# Side-chain swaps in an antibody Fv designed against an Actinomycetes ATP-binding protein

The target is an ATP-binding protein from Actinomycetes, or possibly one domain of it.

Target sequence: MMSPMDITIGFADNTRELSIENVAGGEEVKAAISQKLAAGEGVIELSDGAGQEYQINAAKVAYVRTGNNADRKVGFFA

Starting Fv, numbered sequentially along each chain: VH: EVQLQQSGPELVKPGASVKISCKASGYTFKDLDINWVKQSPEKSLEWIGEMVIEVDVITYNQNFKAKATLTVDQSSSTAYMQLKSLTSEDSAVYYCARLWIDDDAGDSRAFDVWGTGTTVTVSS VL: DIQMTQSPASLSASVGATVTITCRTSENIKGYLAWYQQRQGKSPQLLVYAASKLHDGVPSRFSGSGSGTQYSLKINSLQSEDVARYYCQHDYSLPPTFGGGTQLEIK

In silico complex, binder last:
């Protein structure tokens, strides 16, 4: 059984949020994200539960929120 | 007038790479996302991926993540897609398309402007 | 991936007729459906988005309807310029997927 989590990414000086559903990897993924955020550079690579690959410029990220089966908005931006 | 002008047709050998350009005009390039779509006889229309220019996020369809690389040059308002390790199954017409979102319709999305199309033919 | 099934695969109708093209989806896409027209040798053009909203500049003889897993594109007063291939597409989730298309001819 997977232990997927939903990830929401917010960007600097921008109201757009990216919501990624059912990301596998749990604590290892959180650690990888934290390392890229601490460095302030590089590419965050994530895959959703359907296998789509996301490449996110860490320098543009303002915050990352993680959780299981959270709120509704999935995909890009409103 | 909003336009997405794509580079011309490509005839290439198996194993080669091509880089298709999509030059935008008539709007602020970074404001709307650029998507790429493959049109082939076998599978009709397939979404390849999306470049969210303003925040520099790239998303790939699982089936194309090993095939395609999406980039942009904001200074020239041009999006690019590179296709590598070409085979006859990659012969198709490739389109870029602009994603438009209607906030008033529950953030409905559609491709409101399509590029001119680039035919890629992989010879034997 | 959400399966998009268009029917009919092709149809032929006289100028002035009313035709309907149907798109069924393998799961509820909650109205996040668009219709595109592609004339021979041309790029696709947006006709309808959000299942029923007409894109700017599209003649009012085109209309979209439906909800859940069943959607339709209707063309009233068919014109010779409507000869094209028509595609439905959802943008409810990733990946967005397209129907197989419906070829419309005049006869």
């Amino acid at each position: 059984m997977m232990s997927p989590m939903d990830i929401t990414i917010g960007f600097a000086d921008n109201t757009r949020e990216l919501s990624i559903e059912n990301v596998a990897g749990g604590e290892e993924v959180k650690a990888a994200i934290s390392q890229k955020l601490a460095a302030g550079e590089g590419v965050i690579e994530l895959s959703d539960g359907a296998g789509q690959e996301y490449q996110i410029n860490a320098a543009k990220v303002a915050y990352v929120r993680t959780g299981n089966n959270a709120d509704r908005k999935v995909g890009f931006f409103a | 007038e909003v336009q997405l002008q794509q580079s011309g047709p490509e005839l290439v050998k198996p194993g080669a790479s091509v880089k298709i350009s999509c030059k935008a005009s008539g709007y602020t390039f970074k404001d709307l996302d650029i998507n790429w779509v493959k049109q082939s006889p076998e599978k009709s229309l397939e979404w390849i991926g999306e470049m969210v220019i303003e925040v520099d996020v790239i998303t790939y369809n699982q089936n194309f993540k090993a095939k395609a690389t999406l980039t942009v040059d904001q200074s020239s308002s041009t999006a690019y897609m590179q296709l590598k390790s070409l085979t006859s199954e990659d012969s198709a017409v490739y389109y870029c398309a602009r994603l438009w979102i209607d906030d008033d319709a529950g953030d409905s999305r559609a491709f409101d402007v399509w590029g001119t199309g680039t035919t890629v033919t992989v010879s034997s | 991936d959400i399966q998009m099934t268009q029917s009919p695969a092709s149809l032929s109708a006289s100028v002035g007729a009313t035709v309907t093209i149907t798109c069924r989806t393998s799961e509820n896409i909650k109205g996040y459906l668009a219709w595109y027209q592609q004339r021979q040798g041309k790029s696709p053009q947006l006709l309808v988005y959000a299942a029923s909203k007409l894109h700017d500049g599209v003649p009012s003889r085109f209309s979209g309807s439906g909800s859940g897993t069943q959607y339709s594109l209707k063309i009233n007063s068919l014109q010779s310029e409507d000869v094209a291939r028509y595609y439905c597409q959802h943008d409810y989730s990733l990946p967005p997927t397209f129907g197989g298309g419906t070829q419309l001819e005049i006869k």

Every structure and every effect on binding described here comes from computation, not experiment.

## Step 1. Heavy-chain position 56

With histidine in place of heavy-chain Asp56, the design ranks lower than its parent, the starting Fv. The aspartate, in CDR-H2, lies against target Asn57 and hydrogen-bonds to it, including through the two backbones. Histidine only grazes target Gln55, Ile56 and Asn57, which suggests that its ring fits this site less well than a short hydrogen-bond acceptor.

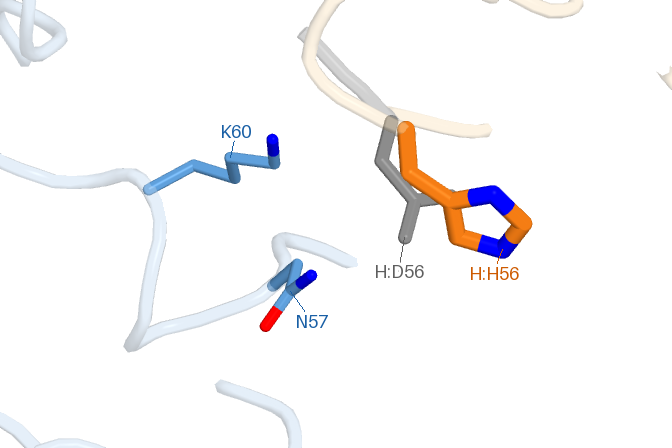
Histidine (orange) in place of heavy-chain Asp56 (gray), with target Asn57 and Lys60 in blue. In every panel, a dashed line is a polar contact in that particular model; the text goes by what most predictions agree on, which may be fewer bonds.

## Step 2. Heavy-chain positions 56 and 59

Glutamate in place of heavy-chain Asp56, together with serine in place of heavy-chain Thr59, makes predicted binding far weaker. In the parent these residues meet target Asn57 and Tyr54 respectively, but the variant cannot be placed reliably on the target. Both swaps look conservative, one adding a methylene and the other removing a methyl group, and either could be responsible.

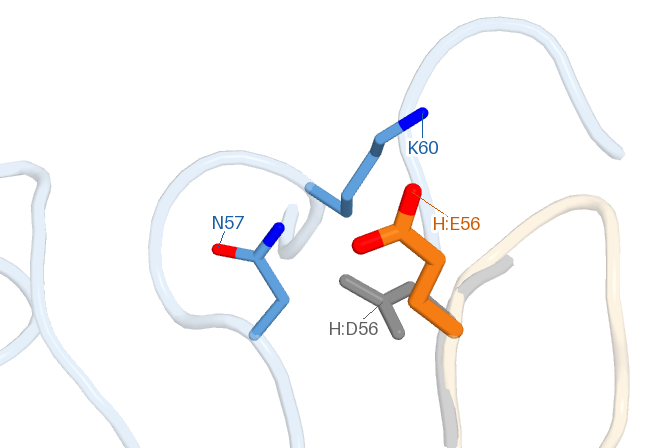
Glutamate in place of heavy-chain Asp56, shown with target Asn57 and Lys60.

## Step 3. Heavy-chain position 55 and light-chain position 96

Leucine in place of heavy-chain Val55 and leucine in place of light-chain Pro96 give a design that outperforms the parent in silico. Heavy-chain Leu55 keeps the valine's contacts with target Phe11 and Asn14 and also reaches Arg16 and Phe76. Light-chain position 96, in CDR-L3, has no lasting contact with the target before or after.

The longer side chain at heavy-chain position 55 plausibly buries more surface, although an indirect light-chain contribution cannot be excluded. The gain comes even though heavy-chain Asp56 loses its backbone hydrogen bond to target Asn57. Both swaps pass into the new parent.

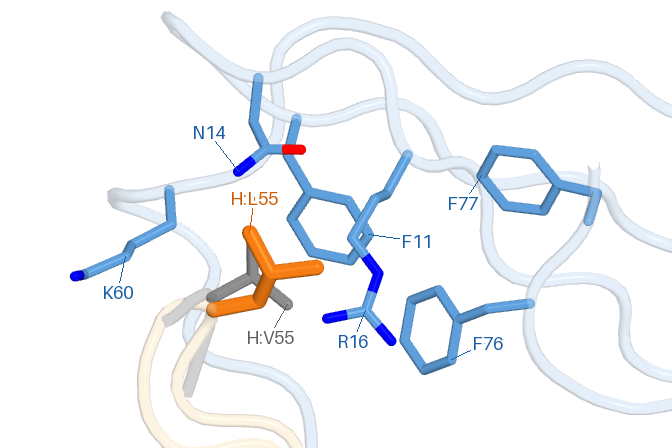
Leucine in place of heavy-chain Val55, among target Phe11, Asn14, Arg16 and Phe76.

## Step 4. Heavy-chain position 107

Valine in place of heavy-chain Asp107 leaves the ranking about where it was. The CDR-H3 aspartate brushes Lys73, Phe77 and Ala78 at the target's C-terminal end, whereas valine settles against Phe77. This hydrophobic pairing is chemically reasonable but brings no clear benefit, and the parent keeps its aspartate.

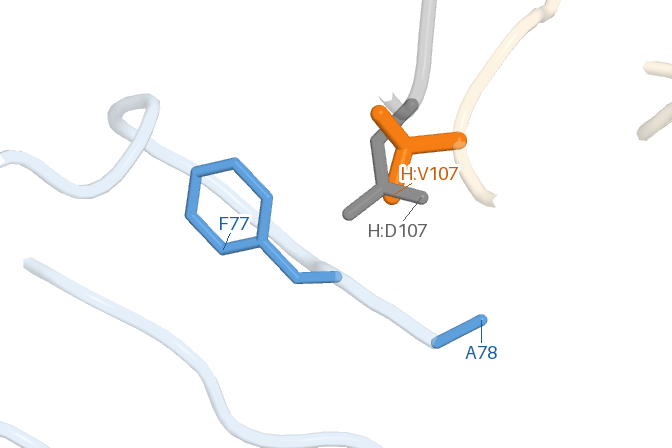
Valine in place of heavy-chain Asp107, beside target Phe77 and Ala78.

## Step 5. Heavy-chain positions 55 and 56

A variant with proline in place of heavy-chain Leu55 and tyrosine in place of heavy-chain Asp56 is predicted to bind more weakly. Proline still meets target Phe11 and Phe76 but exchanges Asn14 and Arg16 for Lys60. Tyrosine rests on target Asn57 without the aspartate's hydrogen bond or its contact with Lys60.

Elsewhere, heavy-chain Glu54 gains a salt bridge to target Lys60 and a backbone hydrogen bond to Asn14, while light-chain Tyr92 pairs its backbone with target Val74. These additions apparently fail to repay what CDR-H2 gives up.

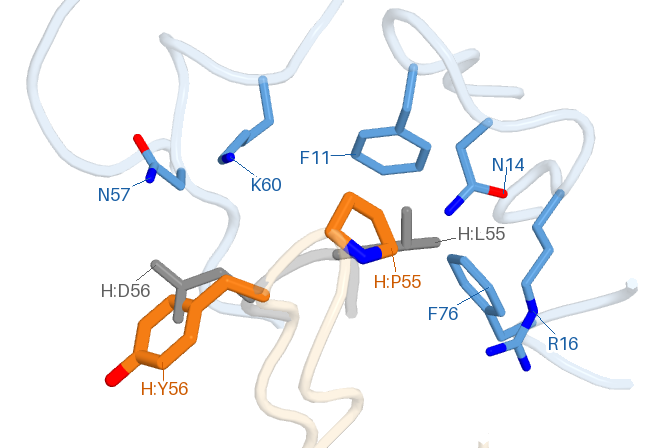
Proline in place of heavy-chain Leu55 and tyrosine in place of heavy-chain Asp56, with target Phe11, Asn14, Arg16, Asn57, Lys60 and Phe76.

## Step 6. Heavy-chain positions 57 and 109

With aspartate in place of heavy-chain Val57 and glutamine in place of heavy-chain Arg109, the design ranks far lower. No dependable model of the complex emerges. In the parent, the valine sits against target Phe11 and Ile56, while the arginine only skims Val74. The cost of forcing a carboxylate into a hydrophobic patch is the likelier cause, though the swaps are not separated here.

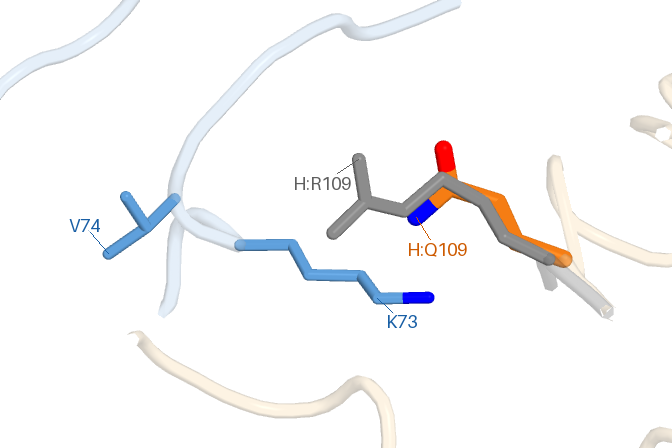
Glutamine in place of heavy-chain Arg109, overlaid on the parent's pose near target Lys73 and Val74.

## Step 7. Heavy-chain positions 59 and 108

Predicted binding is weaker with alanine in place of heavy-chain Thr59 and glycine in place of heavy-chain Ser108. Alanine retains the threonine's contact with target Tyr54, and glycine loses the serine's faint touch on target Lys73. Heavy-chain Val52 and Leu55 also part from target Phe76, while heavy-chain Val52 and Val57 pick up Phe77. Thinner coverage of the tyrosine or a more flexible CDR-H3 could each account for the decline.

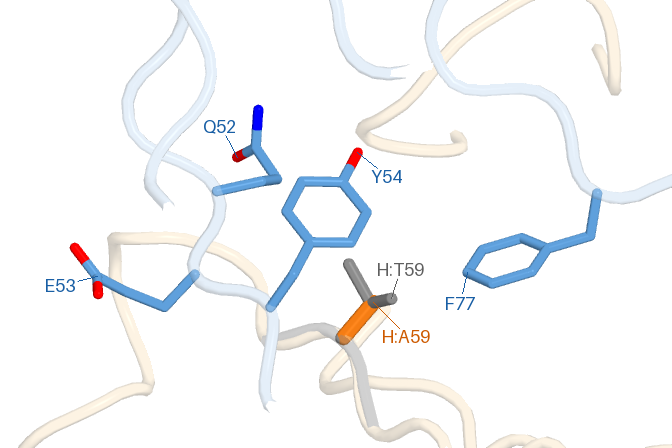
Alanine in place of heavy-chain Thr59, with target Gln52, Glu53, Tyr54 and Phe77.

## Step 8. Heavy-chain position 55 and light-chain position 92

The combination of glycine in place of heavy-chain Leu55 and aspartate in place of light-chain Tyr92 underperforms in silico by a wide margin. Its position on the target becomes uncertain. Glycine removes the side chain that spans target Phe11, Asn14, Arg16 and Phe76, and may also loosen the loop. Since the tyrosine only grazes target Lys73 and Val74, the missing leucine is the more probable cause, but this remains an inference.

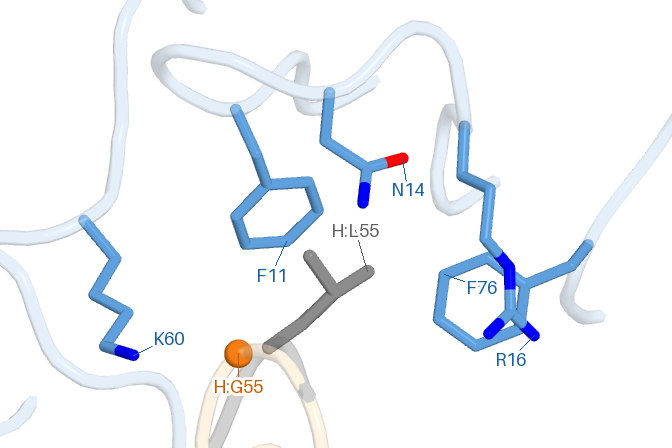
Glycine in place of heavy-chain Leu55, overlaid on the parent's pose with target Phe11, Asn14, Arg16 and Phe76.

## Step 9. Heavy-chain position 33

Glutamate in place of heavy-chain Asp33 makes little difference to predicted binding. Either acid forms a salt bridge from CDR-H1 to target Arg16, whose long, flexible side chain can presumably adjust to the extra methylene. The parent is retained.

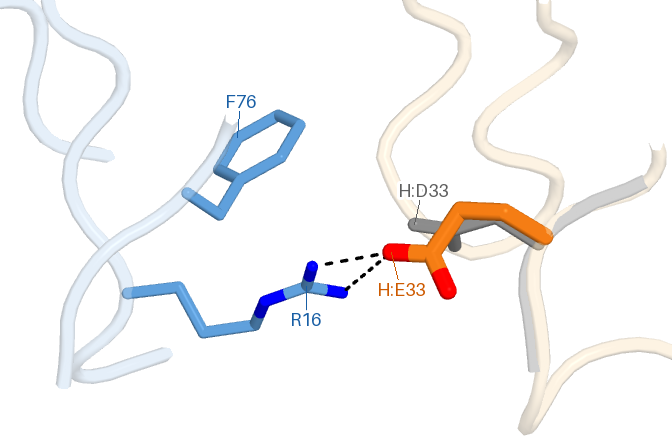
Glutamate in place of heavy-chain Asp33, with target Arg16 and Phe76.

## Step 10. Light-chain positions 30 and 32

With arginine in place of light-chain Lys30 and leucine in place of light-chain Tyr32, the design ranks higher. Neither new CDR-L1 residue touches the target consistently, and the tyrosine's contact with target Lys73 disappears. The contacts do not explain the gain. Both swaps are carried forward.

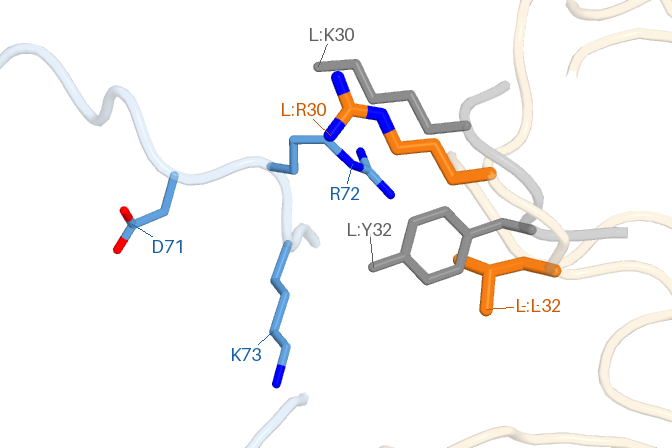
Arginine in place of light-chain Lys30 and leucine in place of light-chain Tyr32, with target Asp71, Arg72 and Lys73.

## Step 11. Heavy-chain position 52

Tryptophan in place of heavy-chain Val52 yields a design predicted to bind more tightly. Where valine meets target Phe76, the indole lies across target Arg16, Glu17 and Leu18. Heavy-chain Val57 also gains target Leu18, and both it and heavy-chain Leu55 leave Phe76.

CDR-H2 packing thus shifts from the target's C-terminal end to the segment around Leu18. A broad, flat ring can cover both a leucine and the aliphatic portions of charged neighbours, which probably explains the advantage. This swap is made alone, so the gain belongs to it, and the variant becomes the parent.

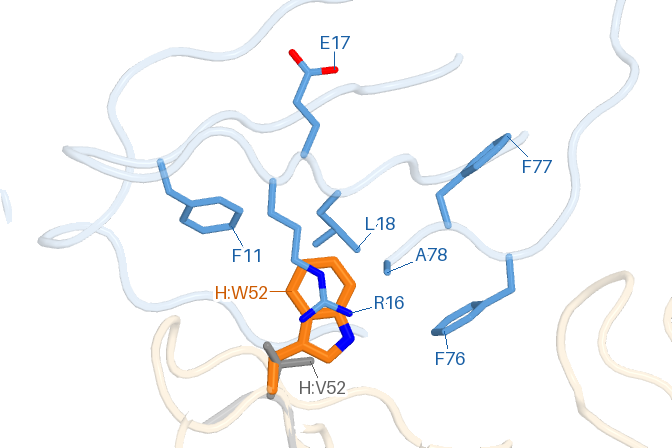
Tryptophan in place of heavy-chain Val52, with target Phe11, Arg16, Glu17, Leu18 and Phe76.

## Step 12. Heavy-chain position 52 and light-chain position 53

Valine in place of heavy-chain Trp52, paired with asparagine in place of light-chain Lys53, ranks lower. The valine returns to target Phe76, abandoning Arg16, Glu17 and Leu18, and heavy-chain Val57 loses Leu18 too. Recovery of the backbone hydrogen bond between heavy-chain Asp56 and target Asn57 does not compensate. The CDR-L2 position makes no persistent contact in either form, so this result, read with step 11, points to the loss of the indole.

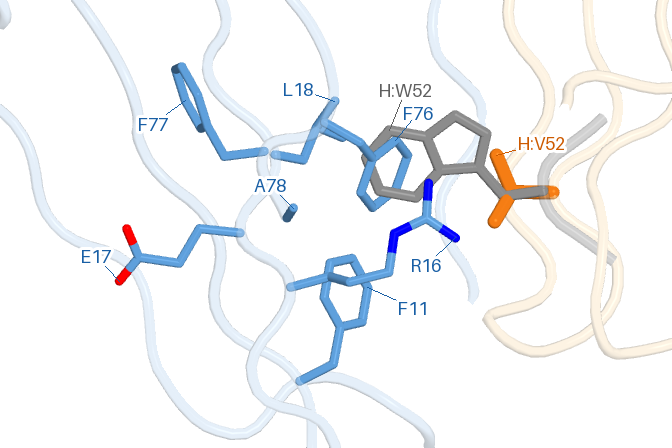
Valine in place of heavy-chain Trp52, with target Phe11, Arg16, Glu17, Leu18 and Phe76.

## Step 13. Heavy-chain position 50 and light-chain position 92

A design carrying methionine in place of heavy-chain Glu50 and leucine in place of light-chain Tyr92 underperforms in silico. Unlike the glutamate, methionine engages target Phe76, while the new leucine loses the tyrosine's marginal contact with target Val74. Heavy-chain Leu99 also gains target Phe76, and heavy-chain Trp52 trades target Glu17 for Phe77.

Heavy-chain Glu54 now hydrogen-bonds to target Asn14 instead of Lys60, and light-chain Leu94 leaves target Tyr54. Added packing on the terminal phenylalanines may come at the expense of more useful contacts, but neither swap can be singled out.

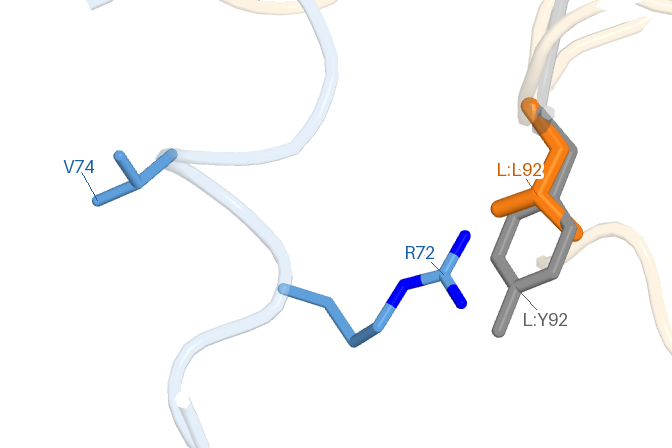
Leucine in place of light-chain Tyr92, with target Arg72 and Val74.

## Step 14. Light-chain position 92

Tryptophan in place of light-chain Tyr92 ranks about level with the parent. The tyrosine scarcely reaches target Val74, and the larger ring finds no stable partner, as might be expected at the rim of an interface. The swap is not kept.

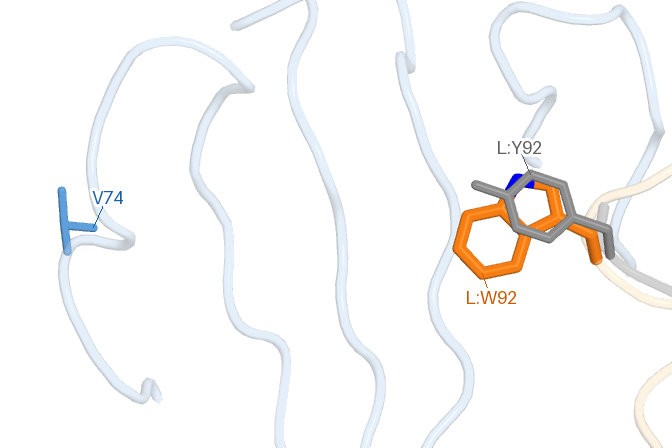
Tryptophan in place of light-chain Tyr92, shown with target Val74.

## Step 15. Heavy-chain position 109

With lysine in place of heavy-chain Arg109, predicted binding is essentially unchanged. The swap preserves the positive charge in CDR-H3, and neither residue holds a contact with the target. Arginine stays in the parent.

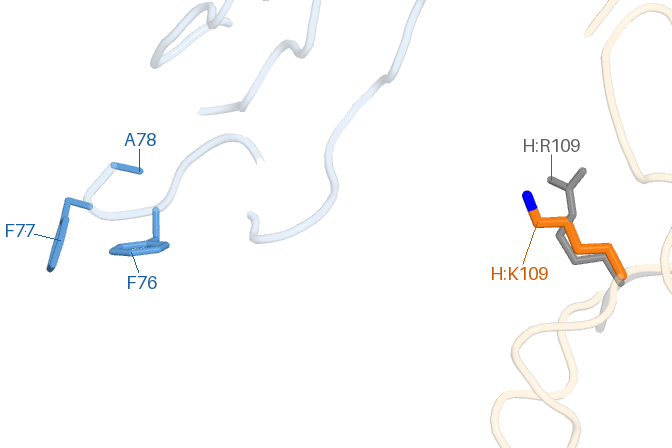
Lysine in place of heavy-chain Arg109, with target Phe76, Phe77 and Ala78.

## Step 16. Heavy-chain position 57

Lysine in place of heavy-chain Val57 produces a variant predicted to bind far more weakly. The valine nestles among target Phe11, Leu18 and Ile56, whereas with lysine no trustworthy bound arrangement is found. A long, charged side chain would probably have to shed water here without gaining a polar partner. Together with the aspartate of step 6, this suggests that the patch tolerates neither sign of charge.

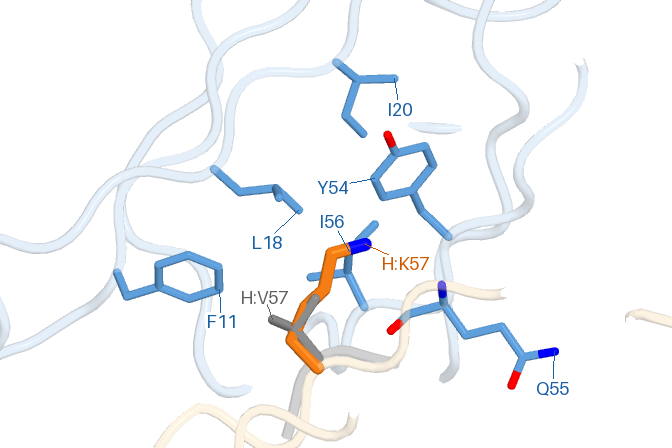
Lysine in place of heavy-chain Val57, overlaid on the parent's pose with target Phe11, Leu18, Ile20 and Ile56.

## Step 17. Light-chain position 94

Alanine in place of light-chain Leu94 performs much like the parent in silico. The leucine leans on target Tyr54, while alanine makes only glancing contact with target Ala50, Gln52, Tyr54 and Phe76. This piece of CDR-L3 packing therefore seems dispensable, although the parent keeps it.

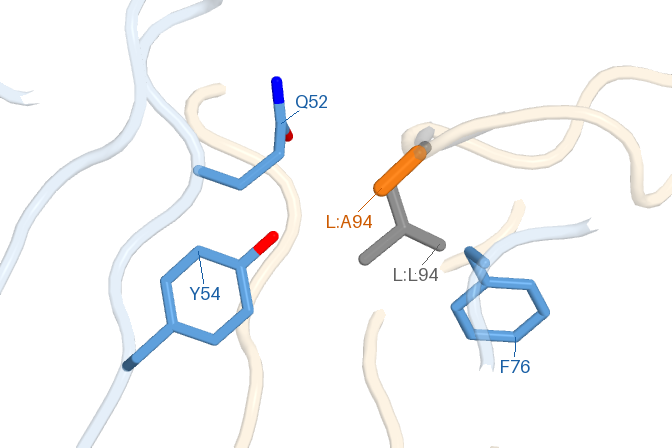
Alanine in place of light-chain Leu94, with target Gln52, Tyr54 and Phe76.

## Step 18. Heavy-chain positions 33 and 109

With lysine in place of heavy-chain Asp33 and lysine in place of heavy-chain Arg109, the design ranks lower. The second swap is neutral alone in step 15, which implicates the charge reversal. Heavy-chain Lys33 loses the salt bridge to target Arg16 and may repel that residue.

Heavy-chain Glu54 takes over the bridge and hydrogen-bonds to target Asn14, but packing suffers. Heavy-chain Trp52 loses target Glu17, heavy-chain Leu55 loses target Arg16, and light-chain Leu94 loses target Tyr54.

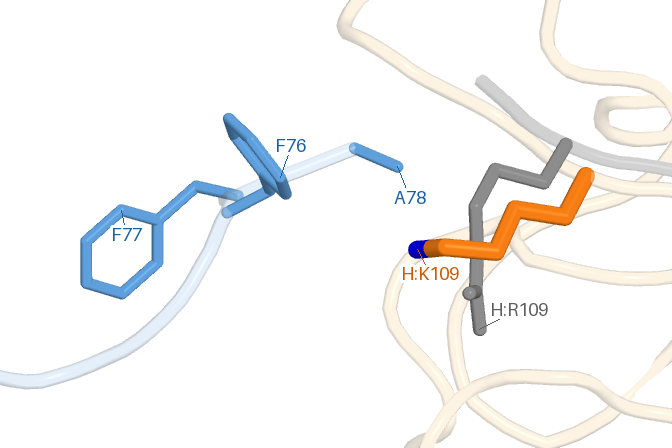
Lysine in place of heavy-chain Arg109, shown with target Phe76, Phe77 and Ala78.

## The final design and what the target favors

The best design is the parent established in step 11, which ranks far higher than the starting Fv. Its new residues are heavy-chain Trp52 and Leu55 and light-chain Arg30, Leu32 and Leu96, and its interface is predicted with confidence.

Final sequence: VH: EVQLQQSGPELVKPGASVKISCKASGYTFKDLDINWVKQSPEKSLEWIGEMWIELDVITYNQNFKAKATLTVDQSSSTAYMQLKSLTSEDSAVYYCARLWIDDDAGDSRAFDVWGTGTTVTVSS VL: DIQMTQSPASLSASVGATVTITCRTSENIRGLLAWYQQRQGKSPQLLVYAASKLHDGVPSRFSGSGSGTQYSLKINSLQSEDVARYYCQHDYSLPLTFGGGTQLEIK

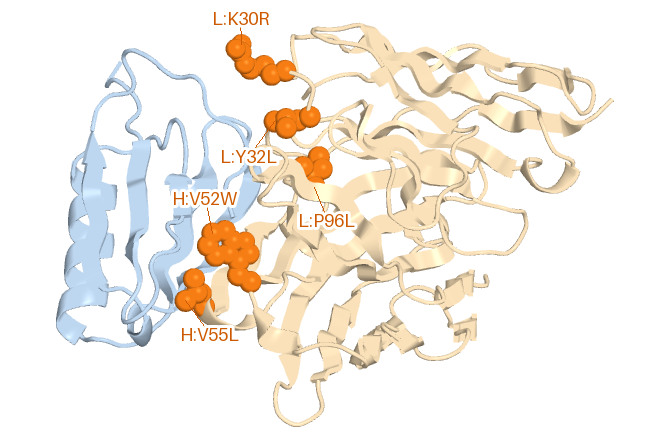
The final complex, with the target in pale blue, the Fv in pale orange and the side chains that differ from the start as orange spheres.

The predictions favor an interface built around CDR-H2. Heavy-chain Ile58 and Tyr60 pair their backbones with Gln55 and Glu53 of a target strand, supported by heavy-chain framework residues Gln62 and Lys65. Beside this pairing, the preferred heavy-chain side chains are hydrophobic: a compact valine at 57 against target Phe11, Leu18 and Ile56, and a broad tryptophan at 52 across target Arg16 to Leu18. Leucine at 55, over target Phe11, Asn14 and Arg16, and threonine at 59, on target Tyr54, also appear favored, though only on the evidence of paired swaps.

The predictions also favor acids at heavy-chain position 33, where aspartate or glutamate can pair with target Arg16, and at heavy-chain position 56, where the short aspartate suits target Asn57 and Lys60. The light-chain swaps belong to higher-ranking designs but have no evident contact role, and extra packing on target Phe76 or Phe77 brings no consistent predicted reward. The heavy-chain changes to avoid are a positive charge at 33, a bulkier residue at 56, a return to smaller side chains at 52 or probably 55, and above all a charge at 57.